# Designing a minibinder for a Rieske protein

The target is a Rieske 2Fe-2S domain-containing protein from Cyanophyceae.

Target sequence: MALAEDGKQIEANALLATAKPGIPILVKGLPDRSVDYLIIQDGPQIAEYAISPICTHLGCTVEWDLEKNHFICPCHGSQYDSQGRVVRGPAKRSLPLITVVVKQNPIRLVDRKPAVDPR

Starting binder sequence: SNFAKKKGRVKVPEKDLEEAYKLIPKLLKEEGISDAEEIIKKFKKQPIQFYNYAKNLYEDVDDPKKKKKLLPLIEEYRP

The predicted pose of the binder on its target:
């Protein structure tokens, strides 16, 4: 199940009441204790994918930049757009996607690529 | 040596790990990265980050022989 950074379960309606579309949210919920970026789309609605923060260059953690609306890797400056598509090297591939199952409650992360890449 | 917290998983043979560690610098050098050894030292101190890197690299490598050589790293660093 998806958890906030403080370990509380993420209830979909409560999240949508306060989330800003276009601002990714770090969440937990995979067995390996990793974090991923949950995506809030217009509507608002929770996207059925999350974005791995692991830079496809050398595995540093990317950070969301509000001014550029990009994920930016602090290690070597790779950049990815708001859907995790690579837009500036040295990285050559888009950020991996994680499946999000959005049901009434709780939201769940599944360590599997979406069946269809929505990008 | 493996950490004591290998939770009932098969111990990864040291020979297989050595082959995987030799492969990573070659792949990094092919991408123009000259400080491969320093990067590997940092990865050993950040096992979750290294695990995630190894998984991503496994997905990217097309050569089945190279993919097989990466599996020991994925298992060694699995959380």
């Amino acid at each position: 199940m998806a958890l906030a950074e403080d370990g509380k379960q993420i209830e979909a309606n409560a999240l949508l009441a306060t989330a800003k579309p276009g601002i990714p949210i770090l969440v937990k919920g995979l067995p390996d204790r990793s974090v991923d970026y949950l995506i809030i789309q217009d509507g608002p609605q929770i996207a059925e994918y999350a974005i791995s923060p692991i830079c496809t260059h050398l595995g540093c953690t990317v950070e969301w930049d509000l001014e550029k609306n990009h994920f930016i890797c602090p290690c070597h400056g790779s950049q990815y757009d708001s859907q995790g598509r690579v837009v500036r090297g040295p990285a050559k591939r888009s950020l991996p996607l994680i499946t999000v199952v959005v049901k009434q409650n709780p939201i769940r992360l599944v360590d599997r690529k979406p069946a269809v890449d929505p990008r | 040596s493996n950490f004591a917290k290998k939770k009932g998983r098969v111990k990864v043979p040291e020979k297989d790990l050595e082959e995987a560690y030799k492969l990573i610098p070659k792949l990094l050098k092919e991408e123009g990265i000259s400080d491969a050894e320093e990067i590997i030292k940092k990865f050993k101190k950040q096992p979750i980050q290294f695990y995630n890197y190894a998984k991503n690299l496994y997905e990217d490598v097309d050569d089945p022989k190279k993919k097989k050589k990466l599996l020991p790293l994925i298992e060694e660093y699995r959380p």

Every structure and binding effect here is a computed prediction, and nothing has been measured.

## Binder helix 3 and its neighbors

Do F to I at position 43, in helix 2, and Y to T at position 53, in helix 3, make a better or a worse binder? The starting design cannot be placed reliably on the target, so neither ring has a known partner.

Neither: predicted binding stays comparable. With two smaller, branched side chains the placement is still uncertain, and the start remains the running best.

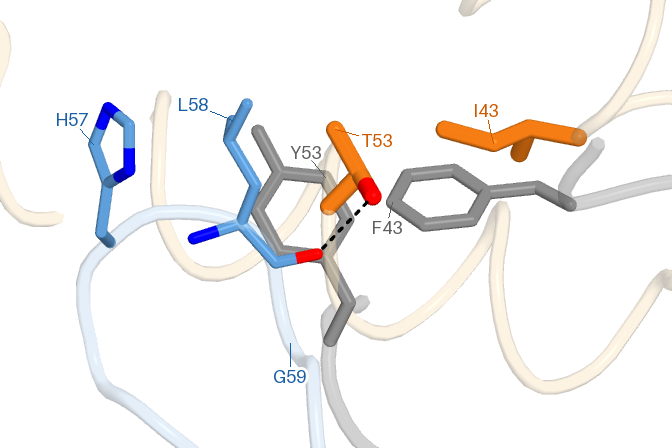
Y to T at position 53 and F to I at position 43, with old side chains gray, new ones orange, and target H57, L58 and G59 blue. These views use one predicted model apiece and draw its polar contacts as dashes; the text goes by what most predictions agree on, which may be fewer bonds.

Do N to V at position 52 and K to E at position 55, two helix 3 sites without assigned contacts, raise binding?

They don't; they are predicted to lower it. The mutant loses an amide and reverses a charge, but offers no dependable structure to show which matters.

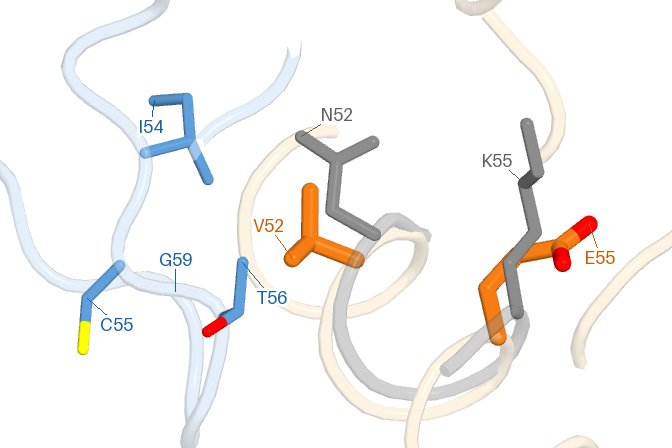
N to V at position 52 and K to E at position 55, beside target I54, C55, T56 and G59.

Which way does binding move with E to S at position 31 in helix 1, plus L to F at position 57, E to M at position 59 and D to Q at position 60 in helix 3? The original partners are again unknown.

Downward, in the prediction. Three negative charges disappear together, and no contacts can be trusted to explain the loss.

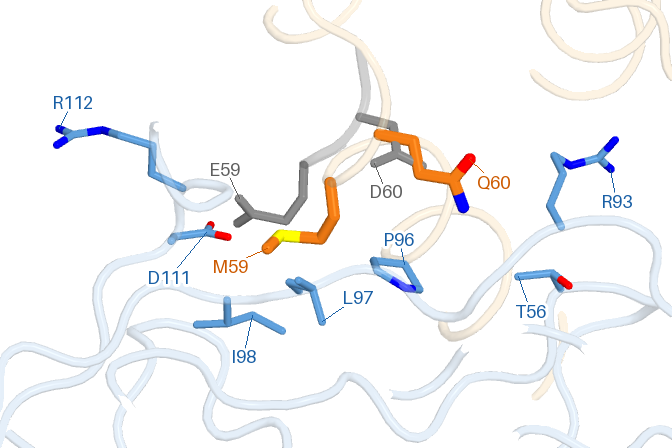
D to Q at position 60 and E to M at position 59, near target R93, P96, I98 and R112.

Is the starting binder better or worse with F to Y at position 43, Y to R at position 51, Y to L at position 53 and N to Y at position 56?

It is predicted to be worse. Redistributing the rings on helices 2 and 3 leaves the binding orientation unresolved.

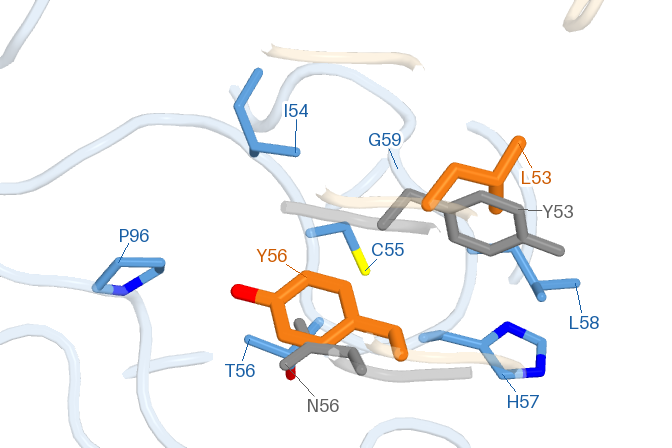
N to Y at position 56 and Y to L at position 53, with target I54 through G59 and P96.

Does binding rise with just Y to F at position 53 and N to H at position 56?

No, computed binding falls. One helix 3 site loses a hydroxyl and the other gains a ring, but their surroundings are too uncertain to suggest a cause.

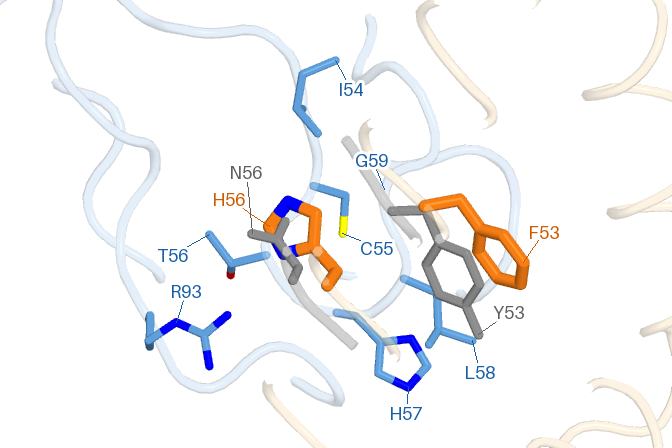
N to H at position 56 and Y to F at position 53, with target I54 through G59 and R93.

What direction would you expect from E to D at position 31, K to A at position 55, N to D at position 56 and D to W at position 60?

Predicted binding deteriorates. The mutant rearranges charge along helix 3 and adds a bulky ring, still without a credible fit to the target.

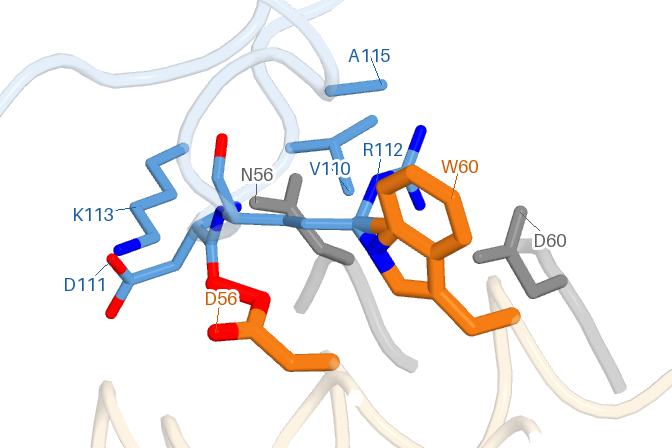
N to D at position 56 and D to W at position 60, with target V110 through K113 and A115.

Do I to L at position 33, in a binder loop, and Y to S at position 53 help or hurt?

They hurt modelled binding. Losing a ring is a bigger chemical change than exchanging two isomers, but neither effect is isolated. The start is still the running best.

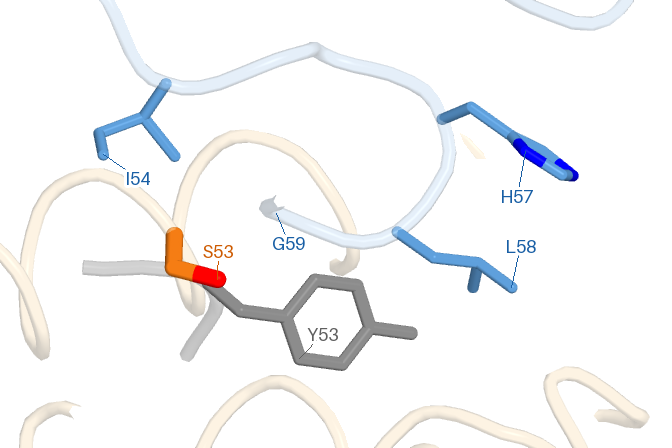
Y to S at position 53, beside target I54, H57, L58 and G59.

Do N to Q at position 56 and E to L at position 59, both in helix 3 and without known partners, raise binding?

They do, in the prediction, and this mutant becomes the running best. The binder now has a definite placement. Its Q56 hydrogen bonds to the backbone of target I54 and rests against target I54, T56 and P96, while its L59 lies against target R112.

The longer amide may reach the backbone more easily, and leucine can pack along an arginine's hydrocarbon stem. Credit belongs to the pair.

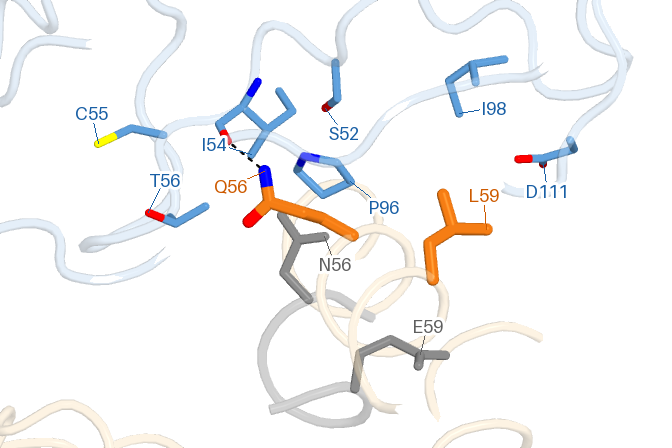
N to Q at position 56 and E to L at position 59, among target I54, T56, P96 and I98.

## Around target I54 and P96

Where does binding go with N to T at position 52 and Q to N at position 56? Binder N52 touches target I54, whose backbone accepts or donates the hydrogen bond with binder Q56.

Predicted binding drops sharply, and the placement becomes uncertain again. Binder L59 does not secure it in this mutant. Disturbing two neighbors of target I54 at once may be the cause.

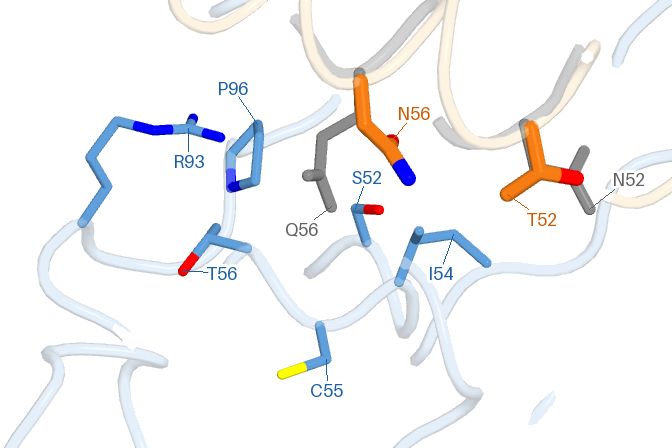
Q to N at position 56 and N to T at position 52, overlaid on the earlier pose with target I54, T56 and P96.

Is the binder better or worse with Q to G at position 56 and R to Y at position 78? Binder Q56 meets target I54, T56 and P96, while R78, in the binder's tail, has no lasting partner.

Neither; modelled binding is similar, and the mutant is set aside. G56 only grazes target I54 and P96. Binder E31 loses a salt bridge to target R93, and binder Y53 loses its hydrogen bonds to the target backbone. New packing may compensate: binder Y78 meets target P31, D32 and D111, binder K42 meets target L58, and binder L59 meets target P96 and I98.

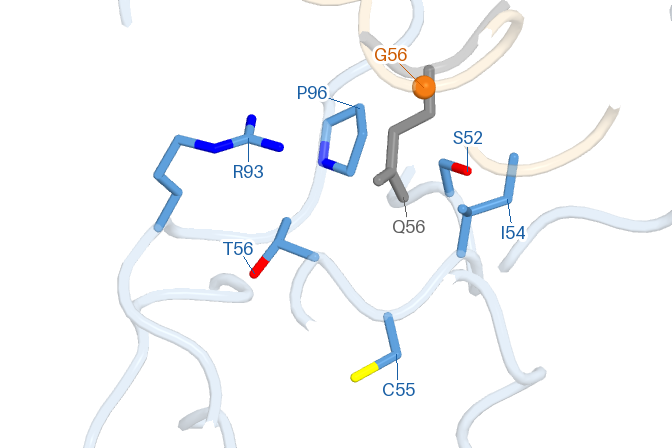
Q to G at position 56, facing target I54, T56, R93 and P96.

Do F to V at position 43 and Q to S at position 56 strengthen binding? Binder F43 only brushes target L58, and Q56 holds the same patch as before.

They don't; predicted binding is flat, so the running best stands. V43 packs against target L58 and S56 keeps contact with target I54. Binder N52 gains a hydrogen bond to the backbone of target G59, while Y53 loses its own backbone bonds. Gains and losses plausibly cancel.

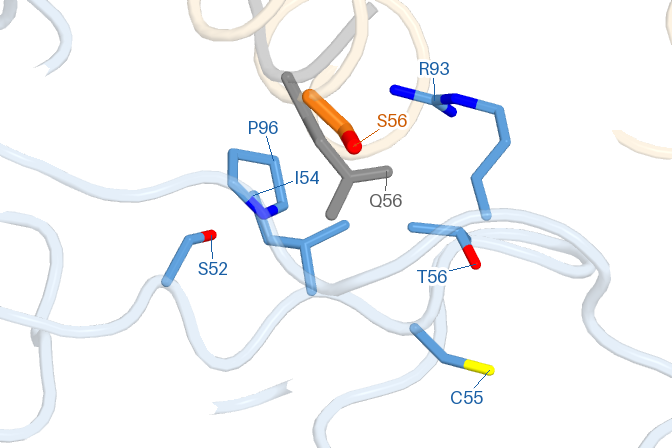
Q to S at position 56, facing target I54, T56, R93 and P96.

## Around target D32

Which way does binding move with G to Q at position 32, Y to H at position 51, L to D at position 57 and P to D at position 79? Binder Y51, in helix 3, packs against target D32 and hydrogen bonds to it. Binder G32, L57 and P79 lightly touch target K92, R93 and D32, respectively.

Steeply downward, by prediction, with no reliable placement left. Histidine may be too short to replace the tyrosine's bond, and aspartate at 79 may repel target D32, but any of the four could contribute.

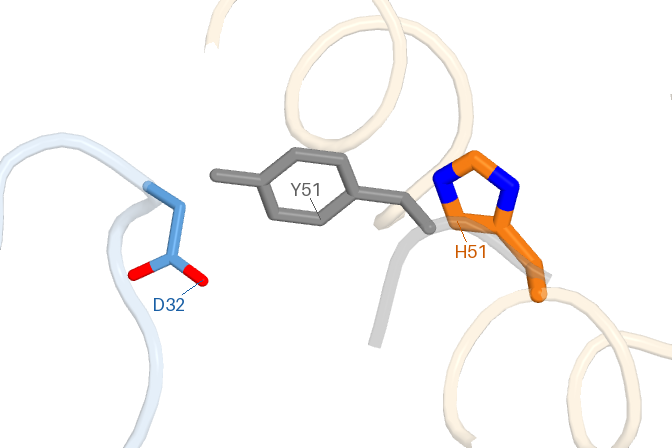
Y to H at position 51, beside target D32.

Do Y to W at position 51 and P to F at position 79 make a better or a worse binder? Both original residues meet target D32, the terminal proline only faintly.

A far worse one is predicted, and its orientation is unresolved. Tryptophan, like histidine, is aromatic but lacks tyrosine's hydroxyl. That suggests a ring alone is insufficient, although both mutants also alter position 79.

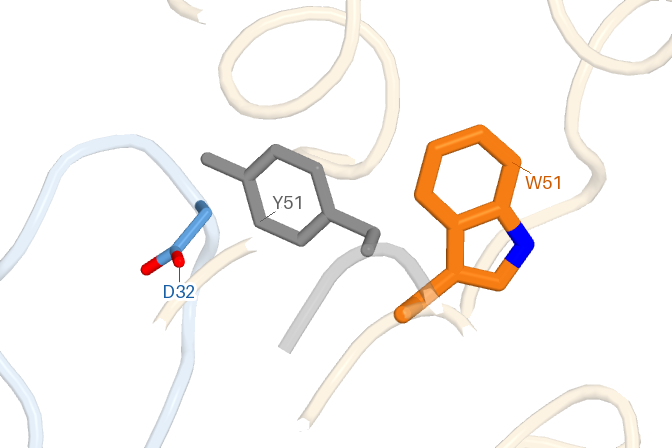
Y to W at position 51, beside target D32.

Does binding rise with Y to I at position 53 and K to H at position 55? Binder Y53 hydrogen bonds to the backbone of target T56 and H57 and lies along H57, L58 and G59. Binder K55 forms salt bridges with target D32 and D111 and a hydrogen bond with target S34.

No, computed binding declines, and the new contacts are uncertain. Histidine, shorter and mostly neutral, probably serves two acids poorly, though losing the tyrosine may also matter.

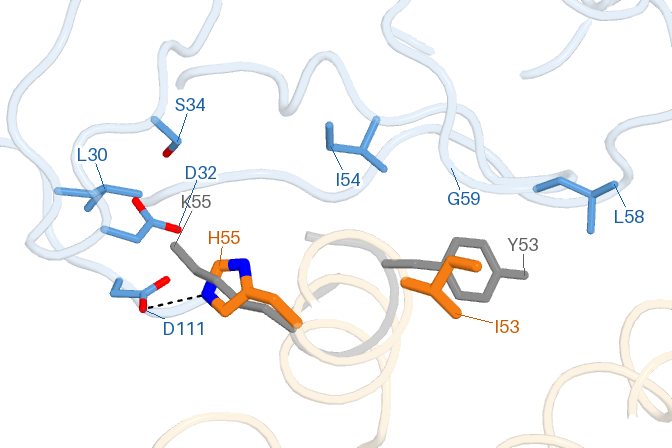
Y to I at position 53 and K to H at position 55, with target D32, S34, L58, G59 and D111.

## The binder's body and target L58

What happens to binding with F to M at position 3, V to L at position 10, I to L at position 24 and I to V at position 39? The first two lie in loops and the third in helix 1, all without persistent target contacts. I39, in helix 2, rests against target L58.

Predicted binding improves greatly, and all four mutations join the running best. The first three sites still have no steady partner, and V39 only skims target L58. Elsewhere, binder Q49 gains packing with target G59, and binder L59 with target P96 and I98.

These hydrophobic exchanges may adjust how the fold presents helix 3, but the contacts do not establish that. Binder Y53 gives up its backbone bonds and its contact with target G59, so those appear dispensable.

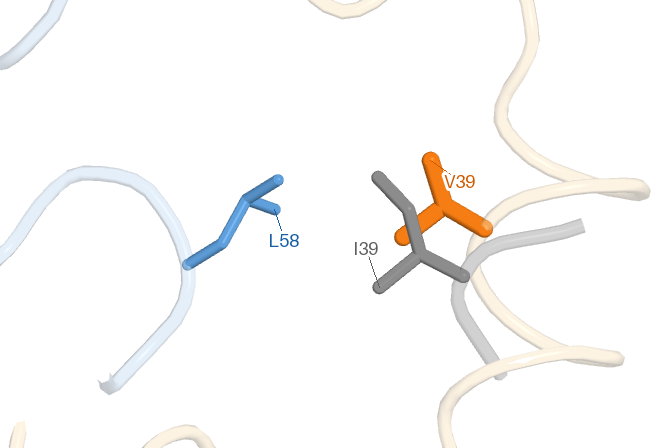
I to V at position 39, beside target L58.

## Around target R93

Is the binder better or worse with E to D at position 31 and K to L at position 69? Binder E31 has a salt bridge and packing with target R93, plus a backbone hydrogen bond to target K92. K69, in helix 4, has no regular partner.

Neither; predicted binding is comparable, and the mutant is not kept. D31 retains only the salt bridge, and L69 makes no lasting contact. Charge may therefore matter more than length at position 31.

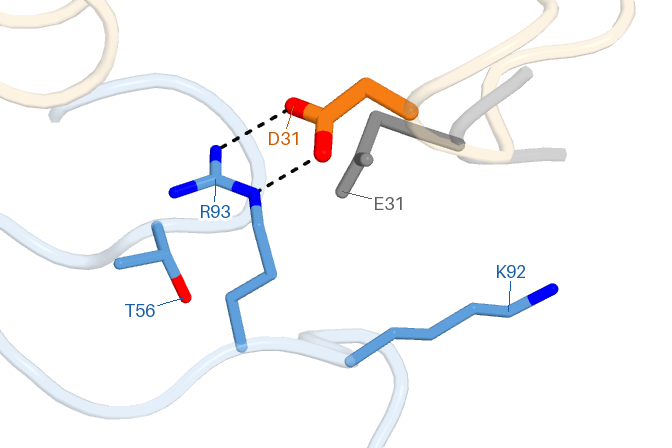
E to D at position 31, near target T56, K92 and R93.

Do E to Q at position 31 and Y to I at position 51 raise binding? Binder E31 engages target K92 and R93, while binder Y51 bonds to target D32.

They don't; modelled binding falls a long way. Neither new residue holds on to the target, and the binder shifts. Its Q49 leaves target L58 and G59, and its K55 loses the bridge to target D111, which binder Y58 and L59 now touch. Removing polar anchors at two separate sites probably lets the binder slide.

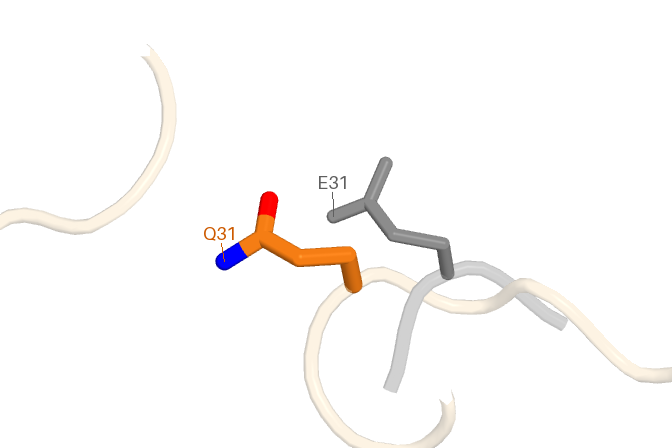
E to Q at position 31, with the old binder overlaid on the new pose and no target residue near enough to draw.

Which direction does binding take with E to D at position 31 and K to Q at position 42? E31 again starts against target K92 and R93, and K42, in helix 2, has no stable target contact.

Upward: predicted binding improves, making this the running best. D31 keeps the salt bridge to target R93, while Q42 finds no steady partner. Since D31 with L69 brings no gain, position 42 may contribute, perhaps through charge or helix stability. The contacts do not explain the difference.

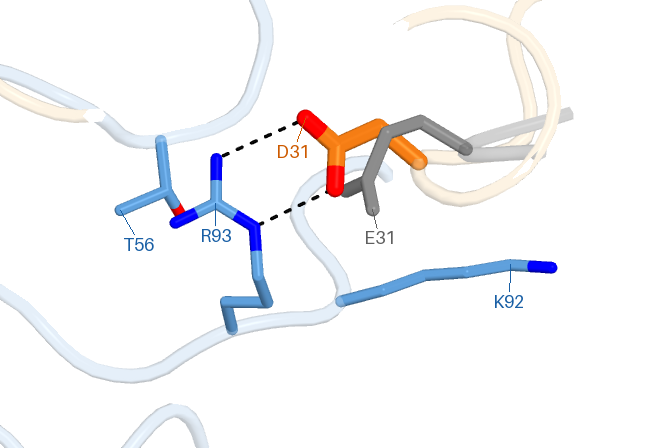
E to D at position 31, with target T56, K92 and R93.

Do K to E at position 15, F to Y at position 43, Y to F at position 53 and Q to N at position 56 give a better or a worse binder? K15, in helix 1, has no consistent partner. Binder F43 meets target L58, and Y53 meets target H57 and L58. Q56 packs against target I54, T56 and P96 and now hydrogen bonds to target R93.

A much worse binder is predicted, so the running best stays. Y43 and F53 both touch target L58, and E15 remains unengaged. N56 bonds to target R93 and the C55 backbone and touches T56, but leaves I54 and P96. The binder shifts: its D31 trades target R93 for H57, and its Q49 loses target L58 and G59. The new hydrogen bonds apparently cannot repay those losses.

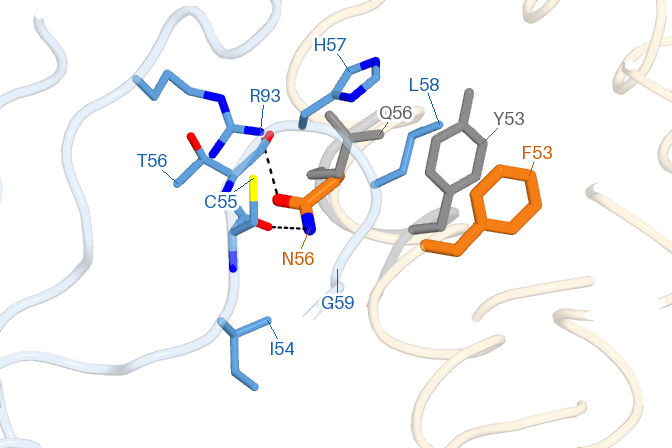
Q to N at position 56 and Y to F at position 53, overlaid in the new pose with target I54 through G59 and R93.

## The whole interface

The best design overall combines the mutations at positions 56 and 59, those at 3, 10, 24 and 39, and those at 31 and 42. It is predicted to bind far better than the start, with a confidently modelled interface.

Final binder sequence: SNMAKKKGRLKVPEKDLEEAYKLLPKLLKEDGISDAEEVIKQFKKQPIQFYNYAKQLYLDVDDPKKKKKLLPLIEEYRP

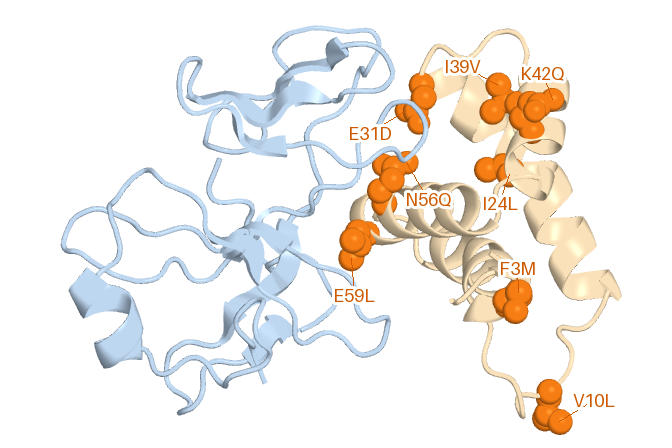
The final complex, with the target pale blue, the binder pale orange and side chains that differ from the start as orange spheres.

What does this target want from a binder? The predictions favor an interface carried by helix 3. At its center, the amides of binder N52 and Q56 lie against target I54, and the hydrophobic L59 covers target P96, I98 and R112. Binder I33, F43 and Y53 offer nonpolar surface to target L58, whose backbone hydrogen bonds with binder Q49.

Around that center, they favor complementary polar groups: a tyrosine at 51 for target D32, a long positive side chain at 55 for target D32 and D111, acids at 31 and 60 for target R93, and an acid at 62 for target K113. Conservative hydrophobic changes in the binder's body also merit testing.

They disfavor returning to asparagine at 56, although glycine and serine are tolerated in the combinations tried. They also argue against replacing binder Y51 or K55, or neutralizing position 31. Each of these warnings comes from mutants with several changes, so the cost of any single mutation remains an inference.